Mutating a nanobody against a Vibrio DUF2541 family protein

Target, a DUF2541 family protein from Vibrio: MRWFTAFIALVAFNVSANTLTLSSHPDTLAQNIRSSWQECDEQTWCEDKLAYYRGSYVAEATISQSSLEIELLSEFSTHQLSQLQLNLRSDGFSLQSVEVMGERFDISQQSSQHSVSEINASLVQFINRYPQTVARQLAWQSELWDAELISDGEIISLRFMSRD

Starting nanobody, numbered sequentially along the chain: QVQLQESGGGLVQAGGSLRLSCAASGNIDPTQIYGWYRQAPGKEREFVASIYKRRLTRYADSVKGRFTISRDNAKNTVYLQMNSLKPEDTAVYYCAVRDLDSPGPLGEYEYWGQGTQVTVSS

In silico complex, binder last:
Amino acid sequence: MRWFTAFIALVAFNVSANTLTLSSHPDTLAQNIRSSWQECDEQTWCEDKLAYYRGSYVAEATISQSSLEIELLSEFSTHQLSQLQLNLRSDGFSLQSVEVMGERFDISQQSSQHSVSEINASLVQFINRYPQTVARQLAWQSELWDAELISDGEIISLRFMSRD
Amino acid sequence: QVQLQESGGGLVQAGGSLRLSCAASGNIDPTQIYGWYRQAPGKEREFVASIYKRRLTRYADSVKGRFTISRDNAKNTVYLQMNSLKPEDTAVYYCAVRDLDSPGPLGEYEYWGQGTQVTVSS
């Protein structure tokens, strides 16, 4: 008489949310998304909580035979808008243009006629013409990606599109 | 050039439920943001809820946990499920839409519906 109740302590771990890392080739990233995100529509995978640097986002990916598109969505804040721009630069993106209130500042067009210092000064003046809550679209480019950062004072959308 | 038509309003007792619909026609784009706003007599129009891409939803604090916004892209229709209704929810409810990248101040929606009356009796 006497049984041993061997109690195996089950440590419940919450599996961490997926993390977006753009250093991988888009084909490799697409394979990882297919295996770890939830398919939520035709050719669309979804993640309710995706880490990108220190931020957490609602995300969708569209994967076709030749392309990968990833969209990160969050509520607007001026801090989040600023952090995403720093994160893009850390991932090797450079800003190509800014559009605010129907006006466009094209950095690549400026670079043929102006120094980097002049362009940066003009860009700062252009961006500061309007409050950060005013809708704006920033076009970014890296070796492997185009990115479109849109902020309208209500939400932020950051969309990555694999380059041909 | 989006046209919006609300429906589903009416008279309901406190604690009841209603579902509002907003049917959209015209140049429909999946990148559009749909919102619900309401205006009680003598008050300014106020934000209720918004939805982008079926997945990013926002709610006014006064309706969180009671109201749910959803979107059916196949029908080009946005819904507002209203539960646990209170007399304070009595208002004309408006659907509105804008493009994510539209220029303009925060909260300016490009297209509005004509509104549907919701009346909550005690």
């Amino acid at each position: 008489m006497r049984w041993f109740t061997a109690f195996i302590a089950l440590v419940a771990f919450n599996v961490s949310a997926n993390t977006l890392t753009l250093s991988s080739h888009p084909d490799t990233l697409a394979q990882n998304i297919r295996s770890s995100w939830q398919e939520c529509d035709e050719q669309t995978w979804c993640e309710d909580k995706l880490a990108y640097y220190r931020g957490s986002y609602v995300a969708e990916a569209t994967i076709s035979q030749s392309s990968l598109e990833i969209e990160l969505l969050s509520e607007f804040s001026t801090h989040q808008l600023s952090q995403l721009q720093l994160n893009l630069r850390s991932d090797g993106f450079s800003l190509q243009s800014v559009e605010v209130m129907g006006e466009r500042f094209d950095i690549s067009q400026q670079s043929s006629q102006h120094s980097v210092s002049e362009i940066n000064a003009s860009l700062v003046q252009f961006i500061n013409r309007y409050p950060q809550t005013v809708a704006r679209q920033l076009a970014w480019q890296s070796e492997l990606w185009d990115a479109e950062l849109i902020s309208d004072g209500e939400i932020i959308s950051l969309r990555f599109m694999s380059r041909d | 050039q989006v046209q919006l038509q609300e429906s589903g309003g009416g008279l309901v007792q406190a604690g009841g439920s209603l579902r509002l619909s907003c049917a959209a026609s015209g140049n429909i784009d999946p990148t559009q943001i749909y919102g619900w706003y309401r205006q009680a007599p003598g008050k300014e129009r106020e934000f209720v809820a918004s939805i982008y891409k079926r997945r990013l939803t926002r709610y006014a604090d006064s309706v969180k946990g009671r109201f749910t916004i959803s979107r059916d892209n196949a029908k080009n229709t946005v819904y507002l499920q209203m539960n646990s209704l209170k007399p304070e929810d009595t208002a004309v409810y408006y659907c509105a839409v804008r493009d994510l990248d539209s220029p303009g101040p925060l909260g300016e929606y490009e297209y509005w519906g004509q509104g549907t009356q919701v009346t909550v009796s005690s």

All structures and binding effects described here were computed rather than measured.

1. The first candidate was Y52→L + K53→G, in the nanobody's CDR2. Y52 had hydrogen-bonded to target E71 and rested against L73 and I155, while K53 formed a salt bridge with the same glutamate. The predicted effect on affinity was severely detrimental, and the starting design remained the parent sequence. No reliable binding geometry emerged. Losing both partners of E71 was a plausible cause, though the two mutations could not be judged separately.

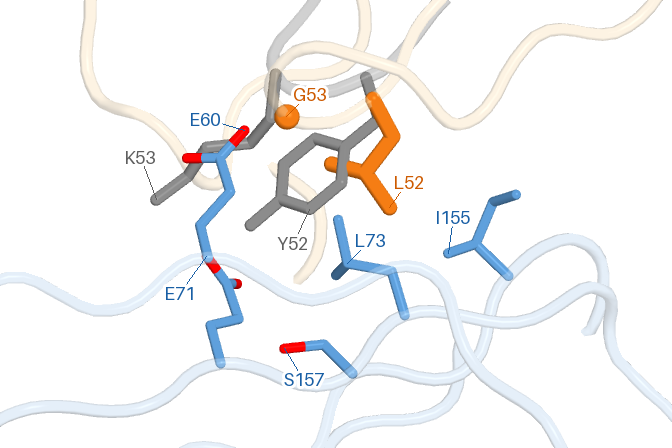
Y52→L + K53→G near target E71, L73 and I155, with old side chains in gray, new ones in orange and target residues in blue. The close-ups each come from a single predicted structure, whose polar contacts are dashed; the discussion ignores those that don't recur across predictions.

2. P30→R + K53→R changed a CDR1 proline with no stable contact and the lysine paired with target E71. Binding was predicted to improve, and both mutations entered the parent sequence. R30 formed a salt bridge with target E69, despite lying near the positive R159. R53 kept the E71 bridge and lay against target E60, E71 and L73, while nanobody R54 gained a backbone hydrogen bond to E60. Long cationic side chains seemed to suit this cluster of glutamates, but either mutation could have supplied the gain.

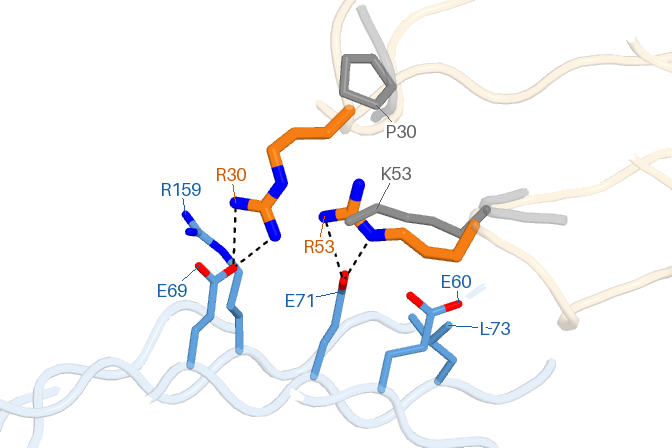
P30→R + K53→R with target E60, E69, E71, L73 and R159.

3. R30→P + L56→V reverted the arginine paired with target E69 and shortened a CDR2 leucine that touched target L73, S74 and I155. Against the parent sequence, this candidate was computed to be far worse and was dropped. P30 made no lasting contact, V56 no longer reached S74, and nanobody R54 lost its backbone bond to target E60. The missing charge pair and the reduced packing may both have contributed.

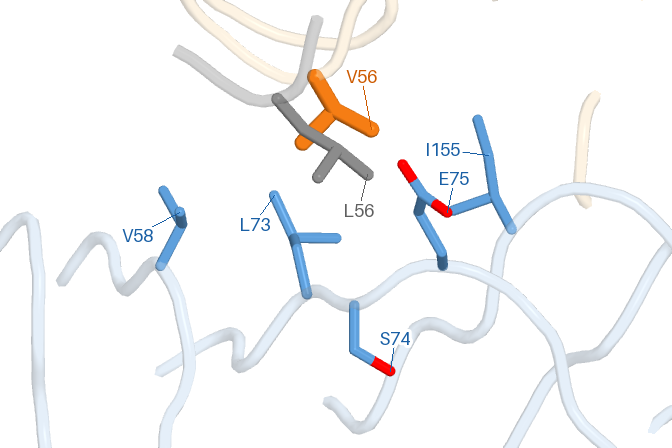
L56→V with target L73, S74 and I155.

4. R55→E + R58→Q replaced two CDR2 arginines. R55 had touched target C46 and formed a salt bridge with D48, while R58 lay against target E75 and paired with E154. The expected effect on affinity was strongly detrimental, and neither mutation was kept. Q58 still touched E154 but had no charge to offer it. E55 met target V58 and placed a carboxylate near D48 and E60, probably adding repulsion to the loss of the salt bridges.

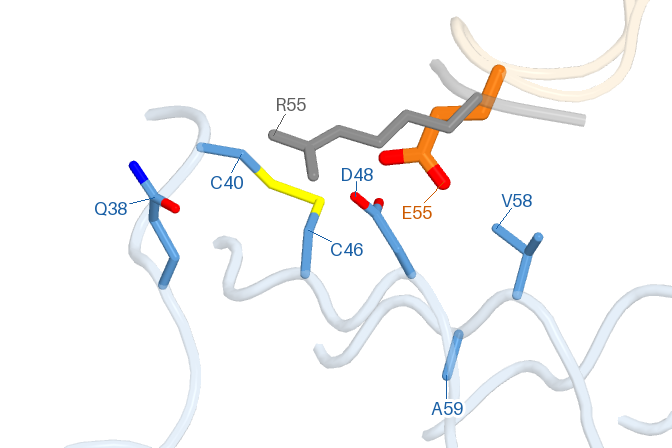
R55→E with target C46, D48 and V58.

5. R58→H + L100→T altered the partner of target E75 and E154, along with a CDR3 leucine seated against target I150, D152 and I155. With these mutations, binding would probably be badly compromised, so the parent sequence stood. H58 only grazed E75, and T100 retained just I155. Histidine, shorter and mostly neutral, was presumably a poor substitute for arginine, and threonine offered the isoleucines less nonpolar surface.

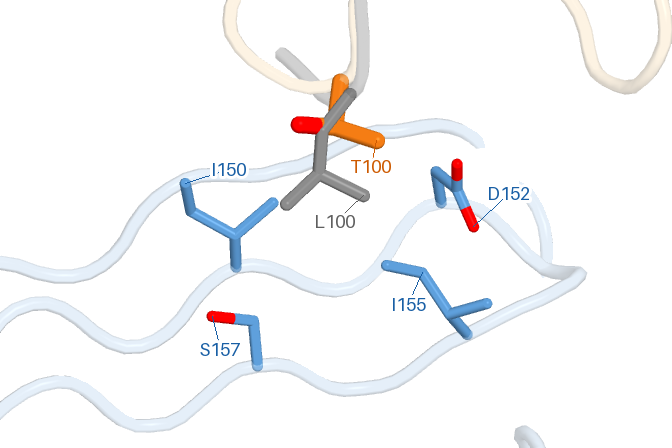
L100→T with target I150, D152 and I155.

6. R53→I changed only the arginine that lay across target E60, E71 and L73 and paired with E71. Modelled binding was far worse than for the parent sequence, and R53 stayed. Isoleucine still touched E60 and L73, but the salt bridge disappeared, and neighboring R54 lost its contact with target D41 and its backbone bond to E60. Packing alone appeared insufficient here: the arginine probably both complemented E71 and helped position the loop.

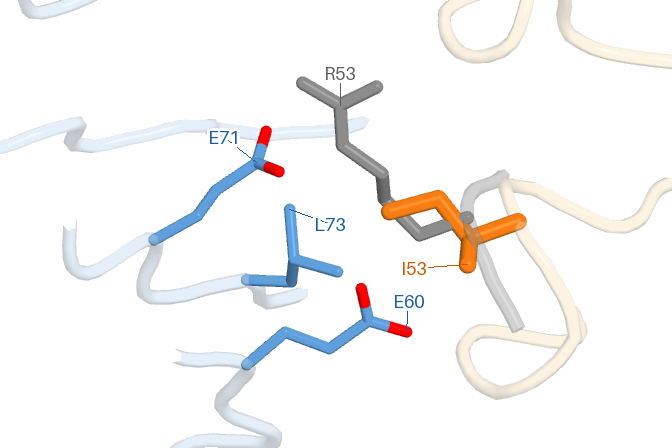
R53→I with target E60, E71 and L73.

7. L56→A + R58→Y trimmed the leucine on target L73, S74 and I155 and replaced the arginine at target E75 and E154. The predicted effect on affinity was detrimental, and the candidate was discarded. A56 reached only L73. Y58 covered S74, E75 and I155, taking over some of the leucine's surface, but could form no salt bridge with E154. The ring may therefore have compensated in part for the lost packing, though not for the charge.

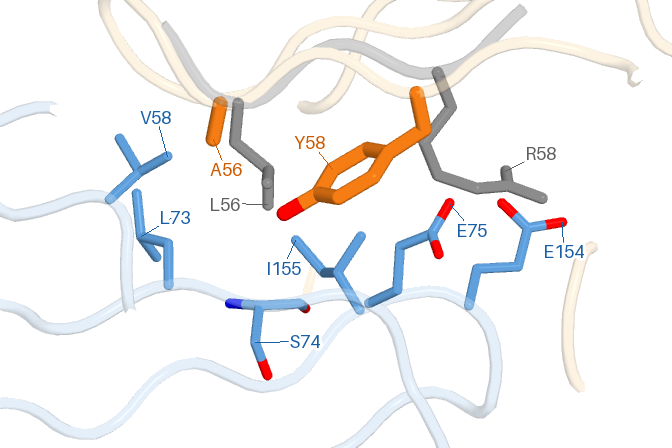
L56→A + R58→Y with target L73, S74, E75, E154 and I155.

8. L56→F put an aromatic ring in place of the same leucine on target L73, S74 and I155. Binding would probably be improved by this mutation, and F56 was carried forward. Phenylalanine preserved the leucine's contacts and extended them to target V58 and E75. As the sole change it accounted for the gain, most likely because a broad nonpolar ring covered this partly hydrophobic stretch of strands more completely.

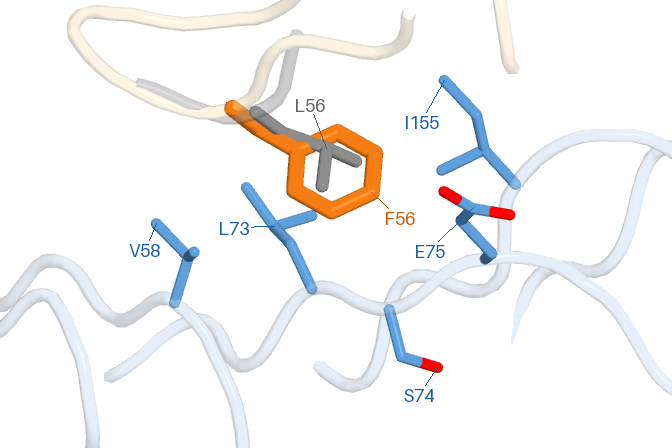
L56→F with target V58, L73, S74, E75 and I155.

9. R55→A cut back an arginine that now hydrogen-bonded to target Q38, touched C46 and paired with D48. Relative to the parent sequence, predicted binding was worse, and the mutation was not retained. Alanine made no persistent contact, and packing was also lost between nanobody R54 and target E60, and between nanobody R58 and target E75. Since no negative charge had been introduced, the result suggested that the arginine's own interactions mattered.

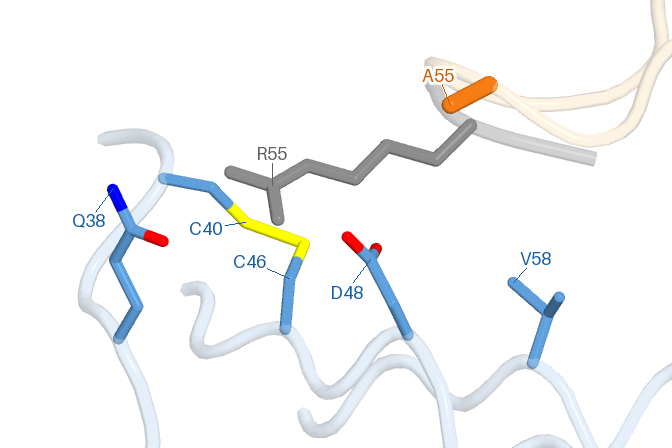
R55→A with target Q38, C46 and D48.

10. P103→L + L106→P exchanged residue types in CDR3, where P103 had only brushed target M101 and L106 had rested on target G153. The computed effect on affinity was beneficial, and this became the parent sequence. L103 reached target E99, R136 and Q137, while P106 just skimmed D152. Target R159 gained a hydrogen bond from nanobody Y52 and a salt bridge from nanobody D101, although nanobody I33 left target I155. Because proline restricts the backbone, moving it may have reshaped the loop, but neither mutation was tested alone.

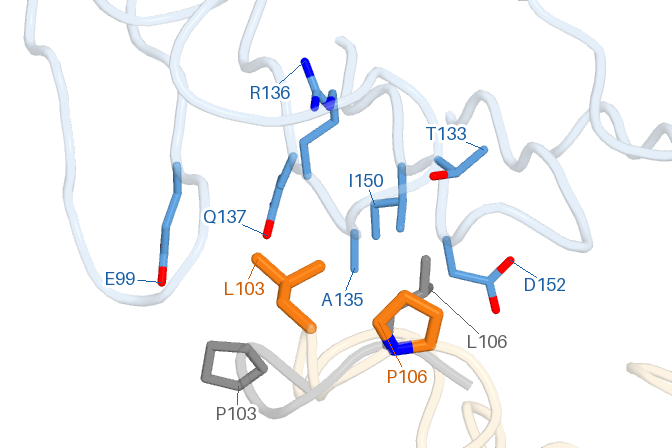
P103→L + L106→P with target E99, R136, Q137 and D152.

11. R98→Y replaced the CDR3 arginine that formed salt bridges with target D152 and E154. Binding would probably be about the same with this mutation, and the parent sequence kept R98. Tyrosine lay against D152 and hydrogen-bonded to it, which perhaps offset the lost charge pairs. Evidently not every modelled salt bridge was indispensable.

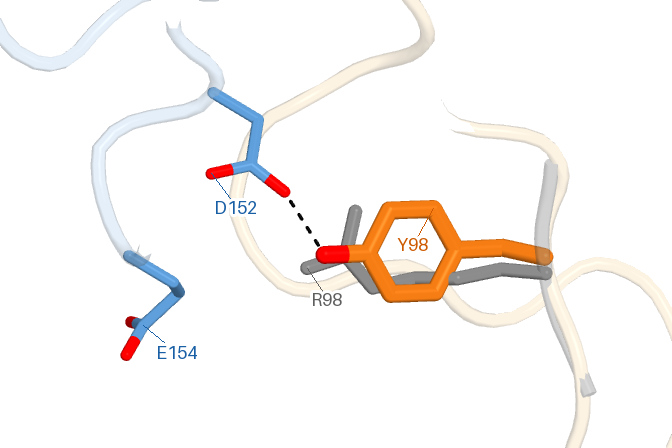
R98→Y with target D152 and E154.

12. R55→Y + P106→I changed the arginine engaging target Q38, C46 and D48, and the proline at the edge of target D152. The candidate was predicted to bind less well than the parent sequence and was set aside. Y55 kept only C46. I106 spread over target D152, G153 and E154, while target I155 lost nanobody Y52 and L100 and regained I33. The extra CDR3 packing apparently did not make up for those shifts and the missing polar interactions at position 55.

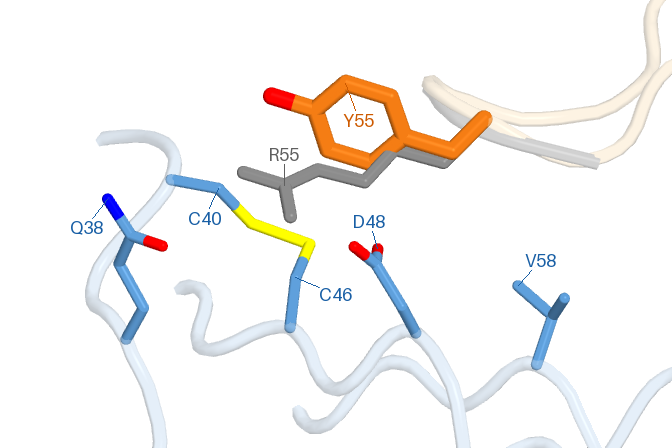
R55→Y with target Q38, C46 and D48.

13. R55→N + G107→P again replaced the partner of target Q38, C46 and D48, this time alongside a CDR3 glycine in marginal contact with target E154. The expected effect on affinity was detrimental, leaving the parent sequence unchanged. N55 hydrogen-bonded to D48, and P107 touched target D152. Nanobody R54 took over C46 and the D48 salt bridge, while Y52 lost its bond to target R159. The neighboring arginine may have been an incomplete replacement for R55, though a stiffer CDR3 could also have carried a cost.

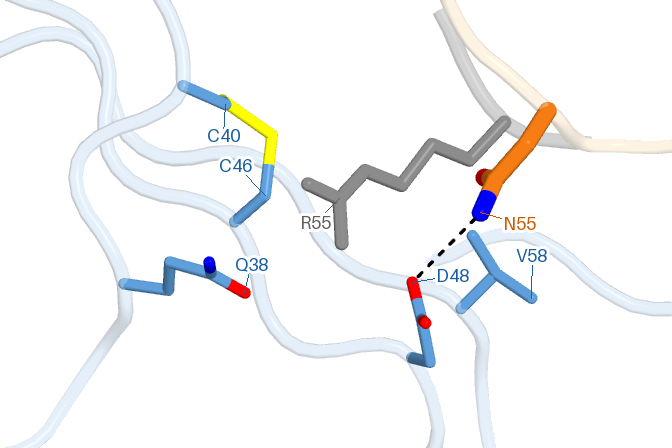
R55→N with target Q38, C46 and D48.

14. Y52→W + G107→A changed the glycine near target E154 and the tyrosine that hydrogen-bonded to target E71 and R159 while resting on L73 and I155. Binding was predicted to be severely compromised, and the candidate was dropped. W52 retained L73 and I155 but neither hydrogen bond, and A107 had no stable contact. Nanobody D101 also lost its bridge to R159. As with the first candidate, the result pointed to the tyrosine hydroxyl, although a second mutation clouded both comparisons.

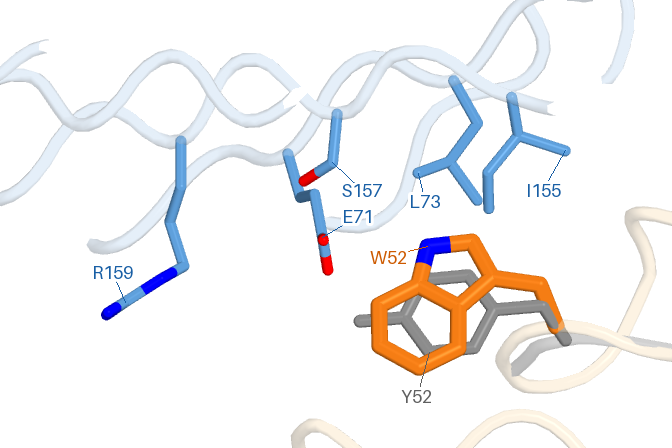
Y52→W with target E71, L73, I155 and R159.

15. R54→W + R55→N replaced adjacent CDR2 arginines. R54 had lain against target C40, D41 and E60 and paired with D41, while R55 engaged target Q38, C46 and D48. Modelled binding fell below that of the parent sequence, so both arginines stayed. W54 touched C40 and C46 and kept the backbone bond to E60, but N55 scarcely reached D48. Nanobody R30 switched from target E69 to E60, and target R159 lost its bonds to nanobody Y52 and D101. Neutral side chains probably served the two aspartates less well.

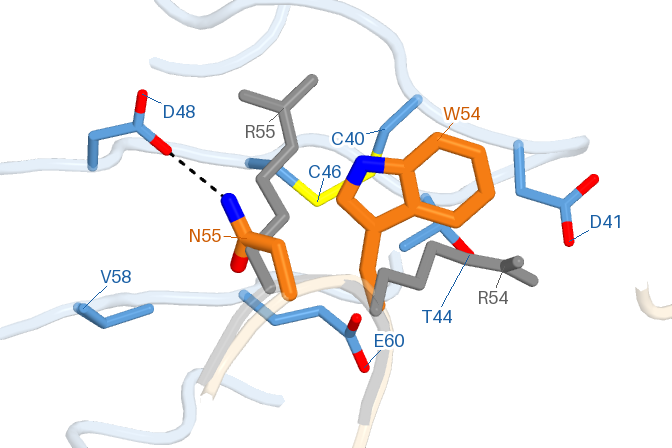
R54→W + R55→N with target C40, D41, C46, D48 and E60.

16. F56→Y + Y109→N added a hydroxyl to the ring covering target V58, L73, S74, E75 and I155, and changed a CDR3 tyrosine with no lasting target contact. The predicted effect on affinity was detrimental, and neither was adopted. Y56 kept most of the packing and hydrogen-bonded to the backbone of S74 and E75, while N109 stayed off the target. Nanobody L103 gained backbone bonds to target M101 and G102, but target R159 again lost Y52 and D101. These mixed changes did not clearly explain the result.

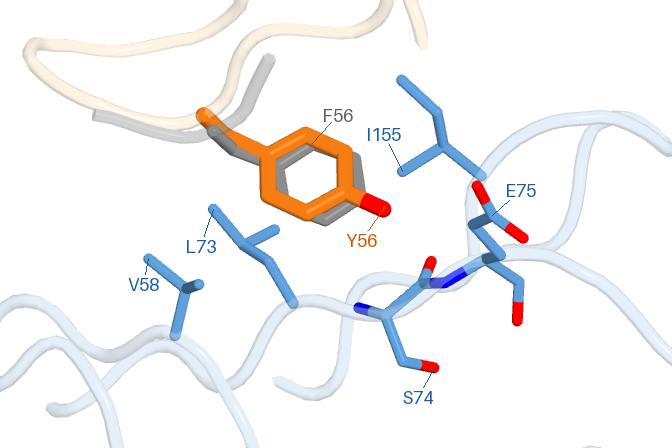
F56→Y with target V58, L73, S74, E75 and I155.

17. R58→K + P106→Y replaced the arginine that touched target E75 and paired with E154, and the proline grazing target D152. Binding would probably be compromised by this pair, and the parent sequence was retained. K58 held no stable contact, Y106 still only grazed D152, and nanobody Y52 lost target I155 and R159. Charge alone may not have sufficed at position 58 without arginine's reach and broad guanidinium group, although Y106 could have shared responsibility.

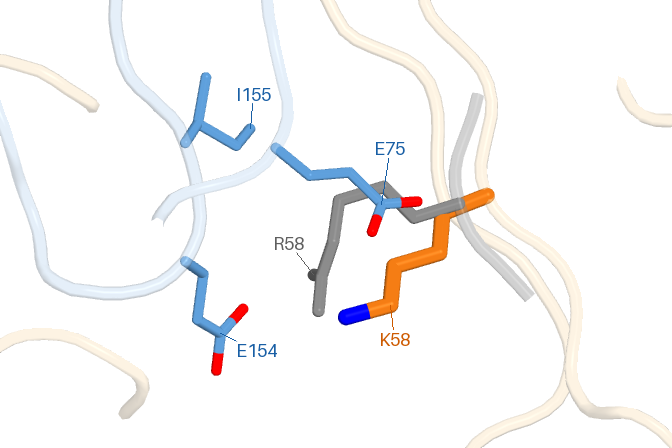
R58→K with target E75, E154 and I155.

The best design carried P30→R + K53→R + L56→F + P103→L + L106→P. It was predicted to bind far better than the starting nanobody, with a confidently modelled interface.

Final sequence: QVQLQESGGGLVQAGGSLRLSCAASGNIDRTQIYGWYRQAPGKEREFVASIYRRRFTRYADSVKGRFTISRDNAKNTVYLQMNSLKPEDTAVYYCAVRDLDSLGPPGEYEYWGQGTQVTVSS

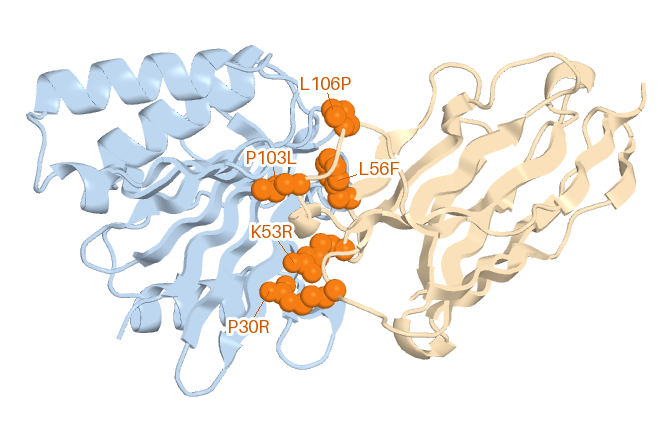
The whole final complex, with the target in pale blue, the nanobody in pale orange and the side chains that differ from the start as orange spheres.

Overall, the predictions favored a nanobody that met this acidic surface with arginines, chiefly in CDR2: R53 at target E71, R54 at D41, R55 at D48 and R58 at E154, joined by CDR1 R30 at E69. Single mutations supported R53 and R55 most directly, whereas position 98 accepted either arginine or tyrosine beside target D152. Among these charges, the models favored substantial nonpolar side chains, with F56 over target V58, L73 and I155 and L100 against target I150 and I155, plus Y52 to combine packing with hydrogen bonds to target E71 and R159. In CDR3, L103 and P106 were favored as a pair, with L103 against target E99, R136 and Q137. The changes to avoid, mostly judged from paired mutations, were neutral or acidic replacements for the CDR2 arginines, lysine at 58, smaller side chains at 56 or 100, and loss of the tyrosine at 52.